# Nanobody substitutions against a DUF6883 domain-containing protein

Our target is a DUF6883 domain-containing protein from Alphaproteobacteria.

Target sequence, possibly a single domain: MATLPNGGRALVEPEKLTGYILNLAHRTGRNKARVFLAALGLSTANANVLGNALSMAAQDSEAILGRTDAFGAHYAVEFVLENEGKRALVRSLWTIRTGEDFPRLVSAFVKDRSDG

Starting nanobody, numbered sequentially along the chain: DVQLVESGGGLVQPGGSLRLSCAASGRISSLYNMGWFRQAPGKAREFVVAITGGGNTKDAVSLEGRFTISRDNAKNTVYLQINSLRPEDTAVYYCASFYGYATLVHPDPDLYKYWGQGTLVTVSS

Predicted complex (target, then binder):
């Protein structure tokens, strides 16, 4: 299986989680944040749950290369996350920037329920 | 913001050992990734050893295992143990940190946002 290149060195910035992905007040990200809360019980108060899961997924999960452009190579990694008895499929977006050799988290969102 | 202060540098003889300390101004959590870098006169800053928030360590292969990082959370302090000192180890040693979720060590100094002022280690007869 193809994994994220250098995924063990993937970087998840905590401010990406608390300031955007899980931020219910973010202008463009708040719908994603509401779905994380509803589907998984995740919020800025327990952002470490998502951060640890993203870091592990970047190392261990299958990655799909998307576009490659002047900014870098862009990948998707999907994984099932369980929290507080809830389960959901999370899609995370990563970029290996031109001139760097490790992935950085760009975004994440709940995609579909994996088992309805 | 975290302030980092190195100490323990000085003059040592070849073959000796030295322990450097890096005190952090605030409580360092498992999200702080800590590293040691060094810079000899006229040379680029180079990676020595680092420890992730989760406890994974990695040293520069060229240093042959002579440099060991450890961490004391109760004291908000990170240590560098240097053994079998050689004249080429003469440098200013810097403690550095970045905040984030990381599984493995990052040796690239550009990722480290917080830096100490450095402590000089001189190895001479």
């Amino acid at each position: 299986m193809a994994t994220l290149p250098n995924g063990g060195r993937a970087l998840v910035e905590p401010e990406k989680l608390t300031g955007y992905i899980l931020n219910l007040a973010h202008r463009t990200g708040r719908n994603k944040a509401r779905v994380f809360l509803a589907a998984l019980g995740l919020s800025t108060a327990n952002a470490n749950v998502l951060g640890n899961a993203l870091s592990m997924a970047a190392q261990d999960s299958e990655a799909i290369l998307g576009r490659t452009d002047a900014f870098g190579a862009h990948y998707a990694v999907e994984f099932v996350l369980e929290n507080e008895g809830k389960r959901a499929l999370v899609r995370s977006l990563w970029t290996i920037r031109t001139g760097e050799d490790f992935p950085r988290l760009v975004s994440a969102f709940v995609k579909d329920r994996s088992d309805g | 913001d975290v302030q980092l202060v190195e100490s323990g540098g000085g003059l040592v003889q070849p073959g000796g050992s030295l322990r450097l300390s890096c005190a952090a101004s605030g409580r360092i959590s498992s999200l702080y990734n800590m590293g040691w870098f060094r810079q000899a006169p006229g040379k680029a800053r180079e990676f020595v050893v680092a420890i992730t928030g989760g406890g994974n360590t990695k040293d520069a292969v060229s240093l042959e295992g002579r440099f060991t990082i450890s961490r004391d959370n109760a004291k908000n302090t990170v240590y560098l143990q240097i053994n079998s000192l050689r004249p080429e180890d003469t440098a200013v040693y810097y403690c550095a940190s970045f905040y984030g979720y990381a599984t493995l060590v990052h040796p690239d100094p550009d990722l480290y946002k917080y830096w100490g002022q450095g402590t000089l280690v001189t190895v001479s007869s």

Every structure and binding outcome here is a computational prediction, and none comes from an assay.

## Step 1: p.Phe98Tyr, p.Tyr99Trp and p.Thr103Asp

We begin in the binder's CDR3 loop. Phe98 rests against target Leu11, Tyr99 meets target Pro14, and Thr103 hydrogen-bonds to target Ser55. We enlarge both aromatics and make the threonine an aspartate.

The variant underperforms in silico, so the starting nanobody remains the working design. No reliable binding pose emerges, and we cannot separate the effects of bulk and charge.

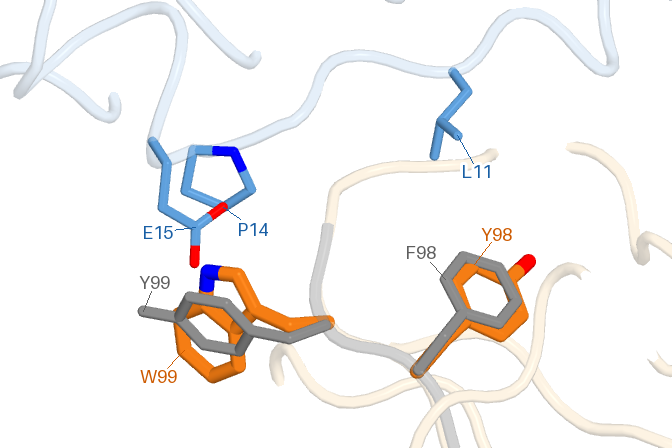
Binder p.Tyr99Trp and p.Phe98Tyr are overlaid on the earlier pose, with old side chains gray, new ones orange, and target Leu11, Pro14 and Glu15 blue. Dashes in these pictures mark polar contacts in a single prediction; the description keeps to bonds found in a majority of the models.

## Step 2: p.Tyr101Arg and p.Val105Met

Binder Tyr101 forms a backbone-to-backbone hydrogen bond with target Val12 and nestles among target Val12, Pro14, Leu17, Asn48, Gly51 and Asn52. Binder Val105 only grazes target Arg9.

Arginine and methionine here are predicted to destabilize the complex, and we drop them. The variant cannot be placed with confidence. Plausibly, a flexible, charged chain is a poor substitute for a ring in that partly nonpolar pocket, although methionine may contribute.

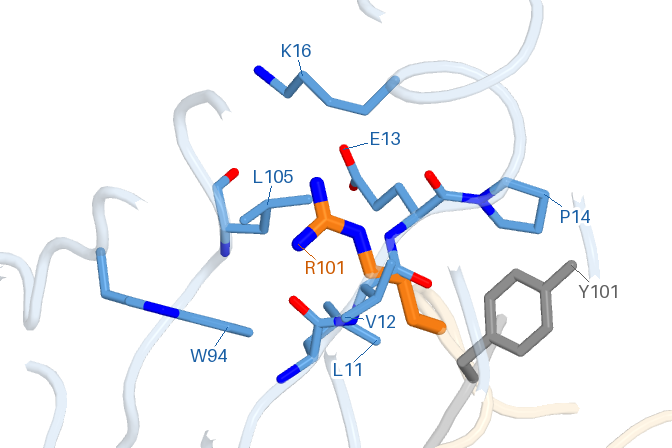
Binder p.Tyr101Arg is overlaid on the earlier pose, with target Val12, Pro14, Lys16 and Trp94.

## Step 3: p.Gly100Asp, p.Val105Gln and p.Pro107Leu

Now we replace residues with only glancing contacts: binder Gly100 with target Val12 and Pro14, and binder Val105 and Pro107 with target Arg9.

This combination underperforms the working design in silico and is set aside. Without a dependable pose we lack an explanation, but a residue can shape a loop while making little contact itself.

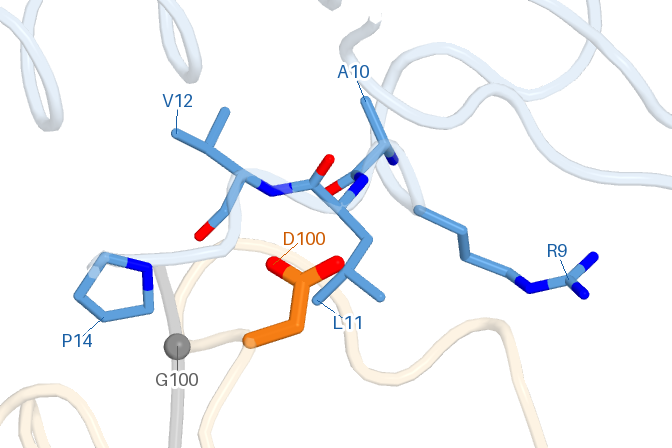
Binder p.Gly100Asp is overlaid on the earlier pose beside target Leu11, Val12 and Pro14.

## Step 4: p.Tyr99Lys, p.Gly100Arg and p.Leu111Lys

Each of these substitutions adds a positive charge. Binder Tyr99 leans on target Pro14, Gly100 lies close by, and binder Leu111 sits against target Phe102.

The set is predicted to destabilize the complex, so the working design stands. The binding geometry is uncertain, though putting charges against nonpolar rings probably sacrifices hydrophobic contact.

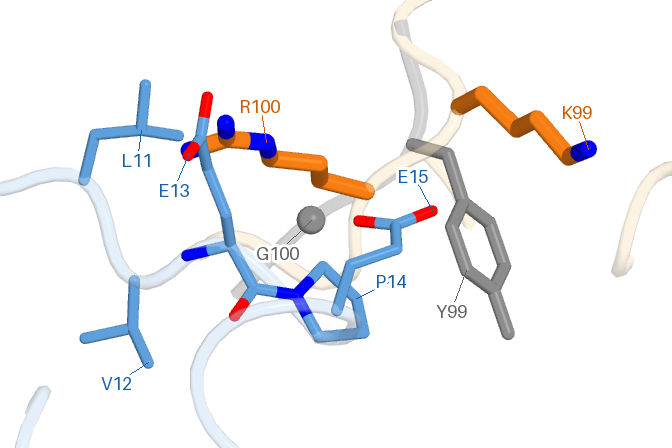
Binder p.Gly100Arg and p.Tyr99Lys are overlaid on the earlier pose along target Leu11 through Glu15.

## Step 5: p.Gly100Trp and p.His106Asp

Binder His106 hydrogen-bonds to the backbone of target Arg9 and lies against target Arg9 and Phe102. We make it aspartate, and put tryptophan at binder Gly100, beside target Val12 and Pro14.

In silico, the pair underperforms, and we keep neither. There is no trustworthy pose; crowding at position 100 and loss of the histidine's contacts are both possible causes.

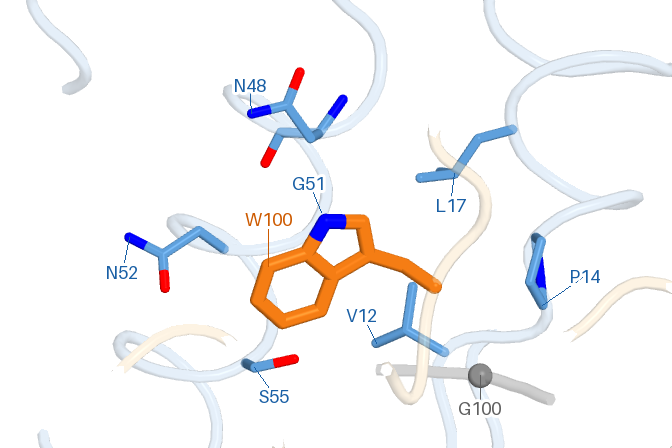
Binder p.Gly100Trp appears with target Val12, Pro14, Leu17 and Asn52.

## Step 6: p.Tyr99Asn, p.Gly100Lys and p.Leu104Asn

Binder Leu104 touches target Gly8, and their backbones share a hydrogen bond. We give it a polar side chain, and do likewise for binder Tyr99 and Gly100, next to target Pro14.

These substitutions are predicted to destabilize the complex and are discarded. The pose is unresolved, so lost nonpolar surface and a poorly accommodated lysine remain guesses.

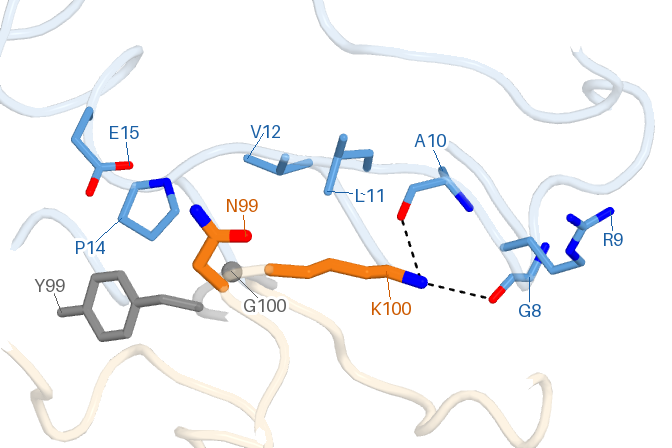
Binder p.Gly100Lys and p.Tyr99Asn appear with target Val12, Pro14 and Glu15.

## Step 7: p.Gly100Ser and p.Pro107Ser

Serine now replaces binder Gly100, which brushes target Val12 and Pro14, and binder Pro107, which brushes target Arg9.

The variant outperforms in silico by a wide margin and becomes the working design.

Ser100 hydrogen-bonds to the backbone of target Val12, while Ser107 makes no lasting target contact. Binder His106 gains contact with target Leu11, and binder Thr103 loses its hydrogen bond to target Ser55. Serine may be small enough to fit at position 100 while offering a hydroxyl to the target backbone. Removing proline could also let the loop settle, so we cannot credit either substitution alone.

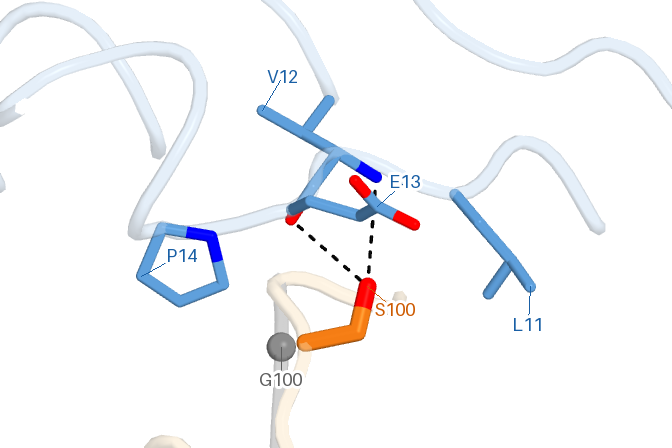
Binder p.Gly100Ser is shown beside target Leu11, Val12, Glu13 and Pro14.

## Step 8: p.Ala102Leu, p.Thr103Val and p.Asp108Gly

Binder Ala102 lightly contacts target Ala10, Leu11 and Ser55, and binder Thr103 now only skims target Gly8, Ser55 and Gln59. Both become more hydrophobic. Binder Asp108, with no persistent target contact, becomes glycine.

Together, the substitutions are predicted to stabilize the complex, and we carry all three forward.

Leu102 lies against target Arg9, Val103 meets target Gly8 and Ser55, and Gly108 has no steady partner. Binder Phe98 loosens from target Leu11, and binder Leu104 from target Arg9. The new nonpolar packing may outweigh those losses, though the change in charge or flexibility at 108 could matter too.

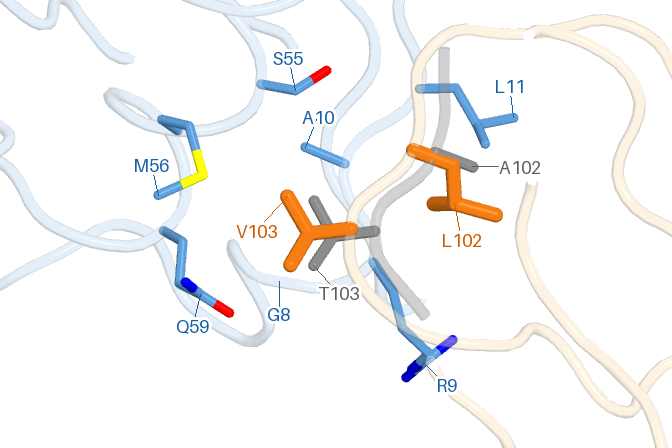
Binder p.Thr103Val and p.Ala102Leu appear with target Gly8, Arg9, Leu11 and Ser55.

## Step 9: p.Phe98Trp and p.Val103Gln

We enlarge binder Phe98, now just within reach of target Leu11, and put glutamine in place of binder Val103, which rests on target Gly8 and Ser55.

This variant underperforms heavily in silico, leaving the working design unchanged.

Yet look at the contacts. Trp98 presses against target Leu11. Gln103 touches target Gly8, Ser55, Met56 and Gln59, with a backbone hydrogen bond to Gly8 and another hydrogen bond to Ser55. Elsewhere, however, binder Tyr101 loses a hydrogen bond to the backbone of target Asn48, and binder Leu111 loses target Leu11. The local gains may come at the expense of the whole loop's fit.

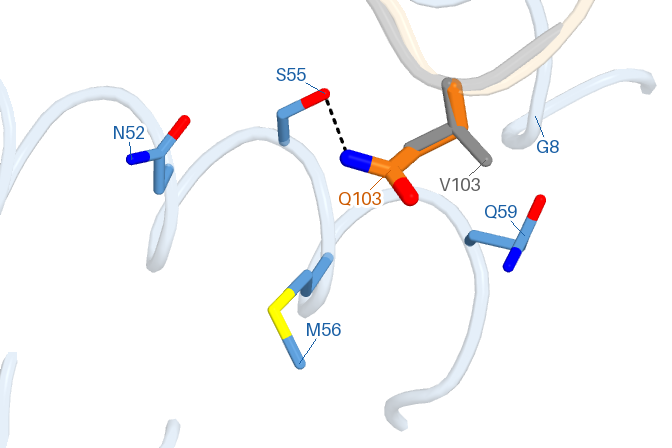
Binder p.Val103Gln is shown with target Gly8, Ser55, Met56 and Gln59.

## Step 10: p.Tyr101Ser and p.Leu111Tyr

Binder Tyr101, in its pocket between target Val12 and the Asn48 helix, shrinks to serine. Binder Leu111, against target Leu11 and Phe102, grows to tyrosine.

The pair is predicted to destabilize the complex greatly, and we leave it behind. No convincing pose results. An emptied pocket is a likely cost, and a ring at 111 may add crowding.

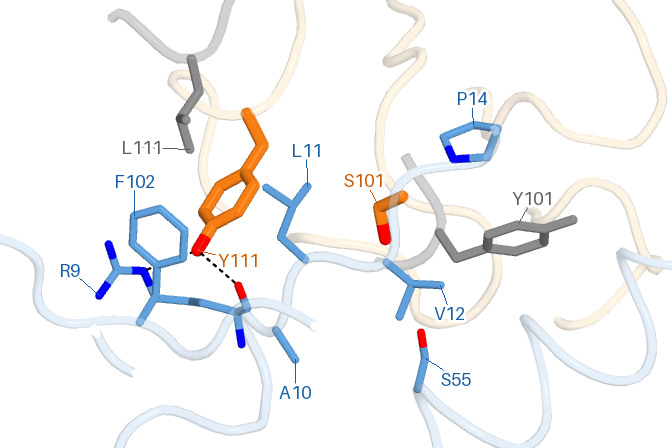
Binder p.Tyr101Ser and p.Leu111Tyr appear with target Leu11, Val12, Pro14 and Phe102.

## Step 11: p.Ser100Glu and p.Leu111Phe

Glutamate replaces binder Ser100, the hydrogen-bond partner of the target Val12 backbone. Phenylalanine replaces binder Leu111 beside target Leu11 and Phe102.

In silico, the result underperforms by a long way and is not kept. Its placement is uncertain. Charged glutamate cannot donate a side-chain hydrogen bond as serine can, which may matter, as may the extra bulk at 111.

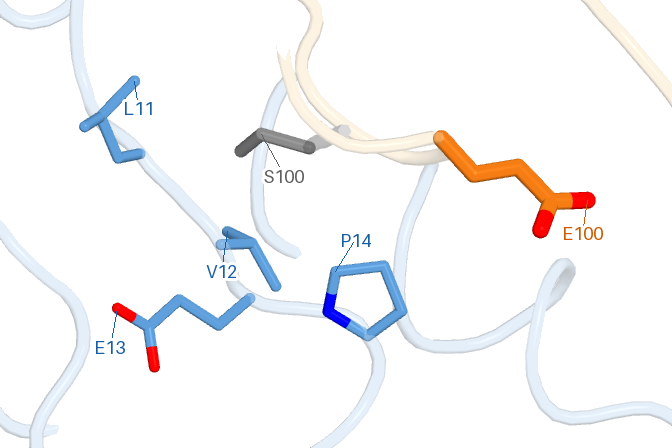
Binder p.Ser100Glu is overlaid on the earlier pose along target Leu11 through Pro14.

## Step 12: p.Tyr101Thr, p.Leu104Glu and p.Leu111Ile

Here we change the binder's pocket-filling Tyr101, its Leu104 on target Gly8, and its Leu111 on target Leu11 and Phe102.

The substitutions are predicted to destabilize the complex severely, so we retain the working design. We have no reliable pose to inspect. Every variant lacking Tyr101 shares that problem, which suggests the ring matters, although it never changes alone.

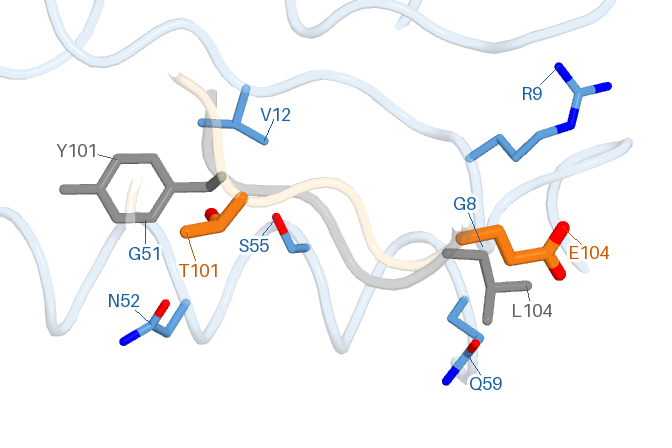
Binder p.Tyr101Thr and p.Leu104Glu appear with target Gly8, Arg9, Val12 and Asn52.

## Step 13: p.Tyr99Phe and p.Leu104Arg

Binder Tyr99, against target Pro14, loses its hydroxyl. Binder Leu104, paired through its backbone with target Gly8, becomes arginine.

The variant underperforms in silico, and neither substitution stays. Both new residues preserve the old contacts, so those do not explain the result. A positive charge near target Arg9 is one possible cost.

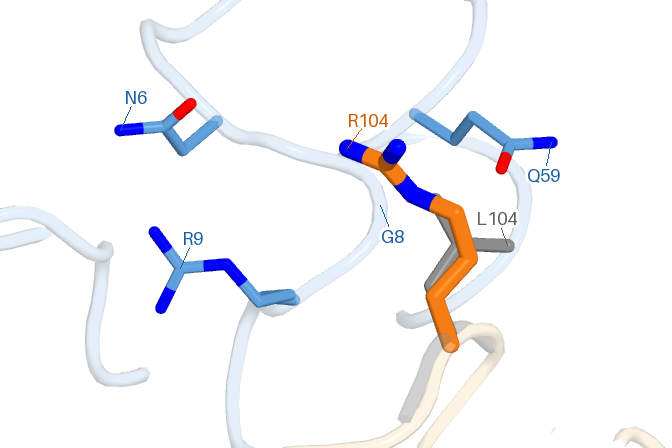
Binder p.Leu104Arg is shown with target Asn6, Gly8, Arg9 and Gln59.

## Step 14: p.Phe98Leu and p.Leu111Val

We shrink two hydrophobic binder residues: Phe98, in faint contact with target Leu11, and Leu111, which touches target Leu11 and Phe102.

This pair outperforms in silico and joins the working design.

Leu98 settles against target Leu11, Val111 keeps both partners, and binder Leu102 now reaches target Leu11 as well. Smaller side chains may let the loop close more snugly around that leucine, though we cannot divide the credit between them.

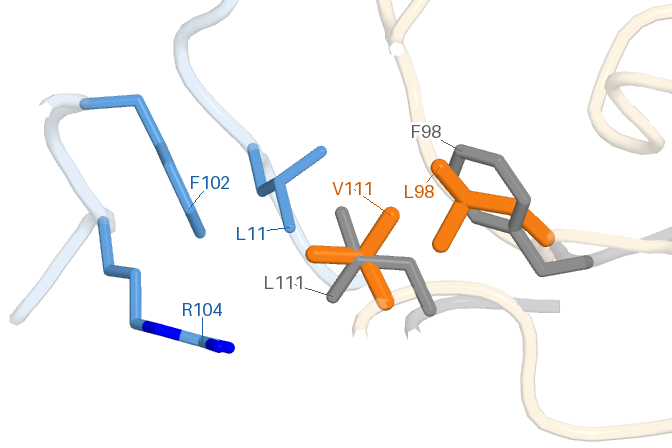
Binder p.Leu111Val and p.Phe98Leu appear with target Leu11, Phe102 and Arg104.

## Step 15: p.Val103Thr and p.Leu104Ile

Binder Val103, now resting on target Ser55, returns to threonine. Binder Leu104, on target Gly8, becomes its isomer isoleucine.

The pair is predicted to destabilize the complex markedly, and we do not adopt it.

Thr103 hydrogen-bonds to target Ser55 and touches target Gly8 and Gln59. Ile104 keeps the Gly8 interactions and adds target Arg9, but binder Leu102 loses target Leu11. As in step 9, a polar residue at 103 accompanies lost packing around Leu11. That may contribute, though the contacts hardly explain so large a drop.

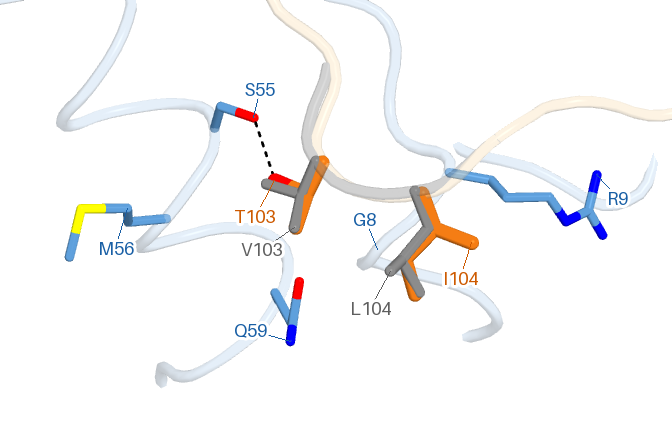
Binder p.Val103Thr and p.Leu104Ile appear with target Gly8, Arg9, Ser55 and Gln59.

## The resulting design and what this target wants

The best design overall comes from step 14 and far outperforms the starting nanobody in silico. It carries p.Phe98Leu, p.Gly100Ser, p.Ala102Leu, p.Thr103Val, p.Pro107Ser, p.Asp108Gly and p.Leu111Val.

Final sequence: DVQLVESGGGLVQPGGSLRLSCAASGRISSLYNMGWFRQAPGKAREFVVAITGGGNTKDAVSLEGRFTISRDNAKNTVYLQINSLRPEDTAVYYCASLYSYLVLVHSGPDVYKYWGQGTLVTVSS

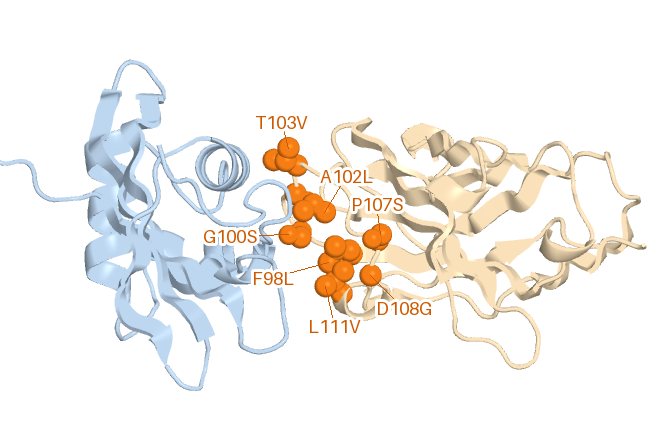
The whole final complex shows the target in pale blue and the binder in pale orange, with side chains that differ from the start as orange spheres.

So what do the predictions favor? Because substitutions always come in groups, our answers for single positions are inferences. CDR3 carries the modelled interface, helped by CDR1 Leu31 on target Pro14. At its center, the predictions favor tyrosine at binder position 101, filling the pocket and hydrogen-bonding to the backbones of target Val12 and Asn48, with a small serine at 100 also bonding to Val12. They favor keeping binder Tyr99 against target Pro14 and Glu15, binder Leu104 paired with target Gly8, and binder His106 bonded to the target Arg9 backbone.

Around target Leu11, they favor modest aliphatic side chains on the binder: leucine at 98 and 102, and valine at 111. Valine also suits 103, while Ser107 and Gly108 may help through loop shape.

They disfavor variants that replace Tyr101, put bulk or charge at 100, enlarge 98 or 111, or add charge at the contact positions. Nor do they reward a hydrogen bond to target Ser55 when packing around target Leu11 is lost along the way.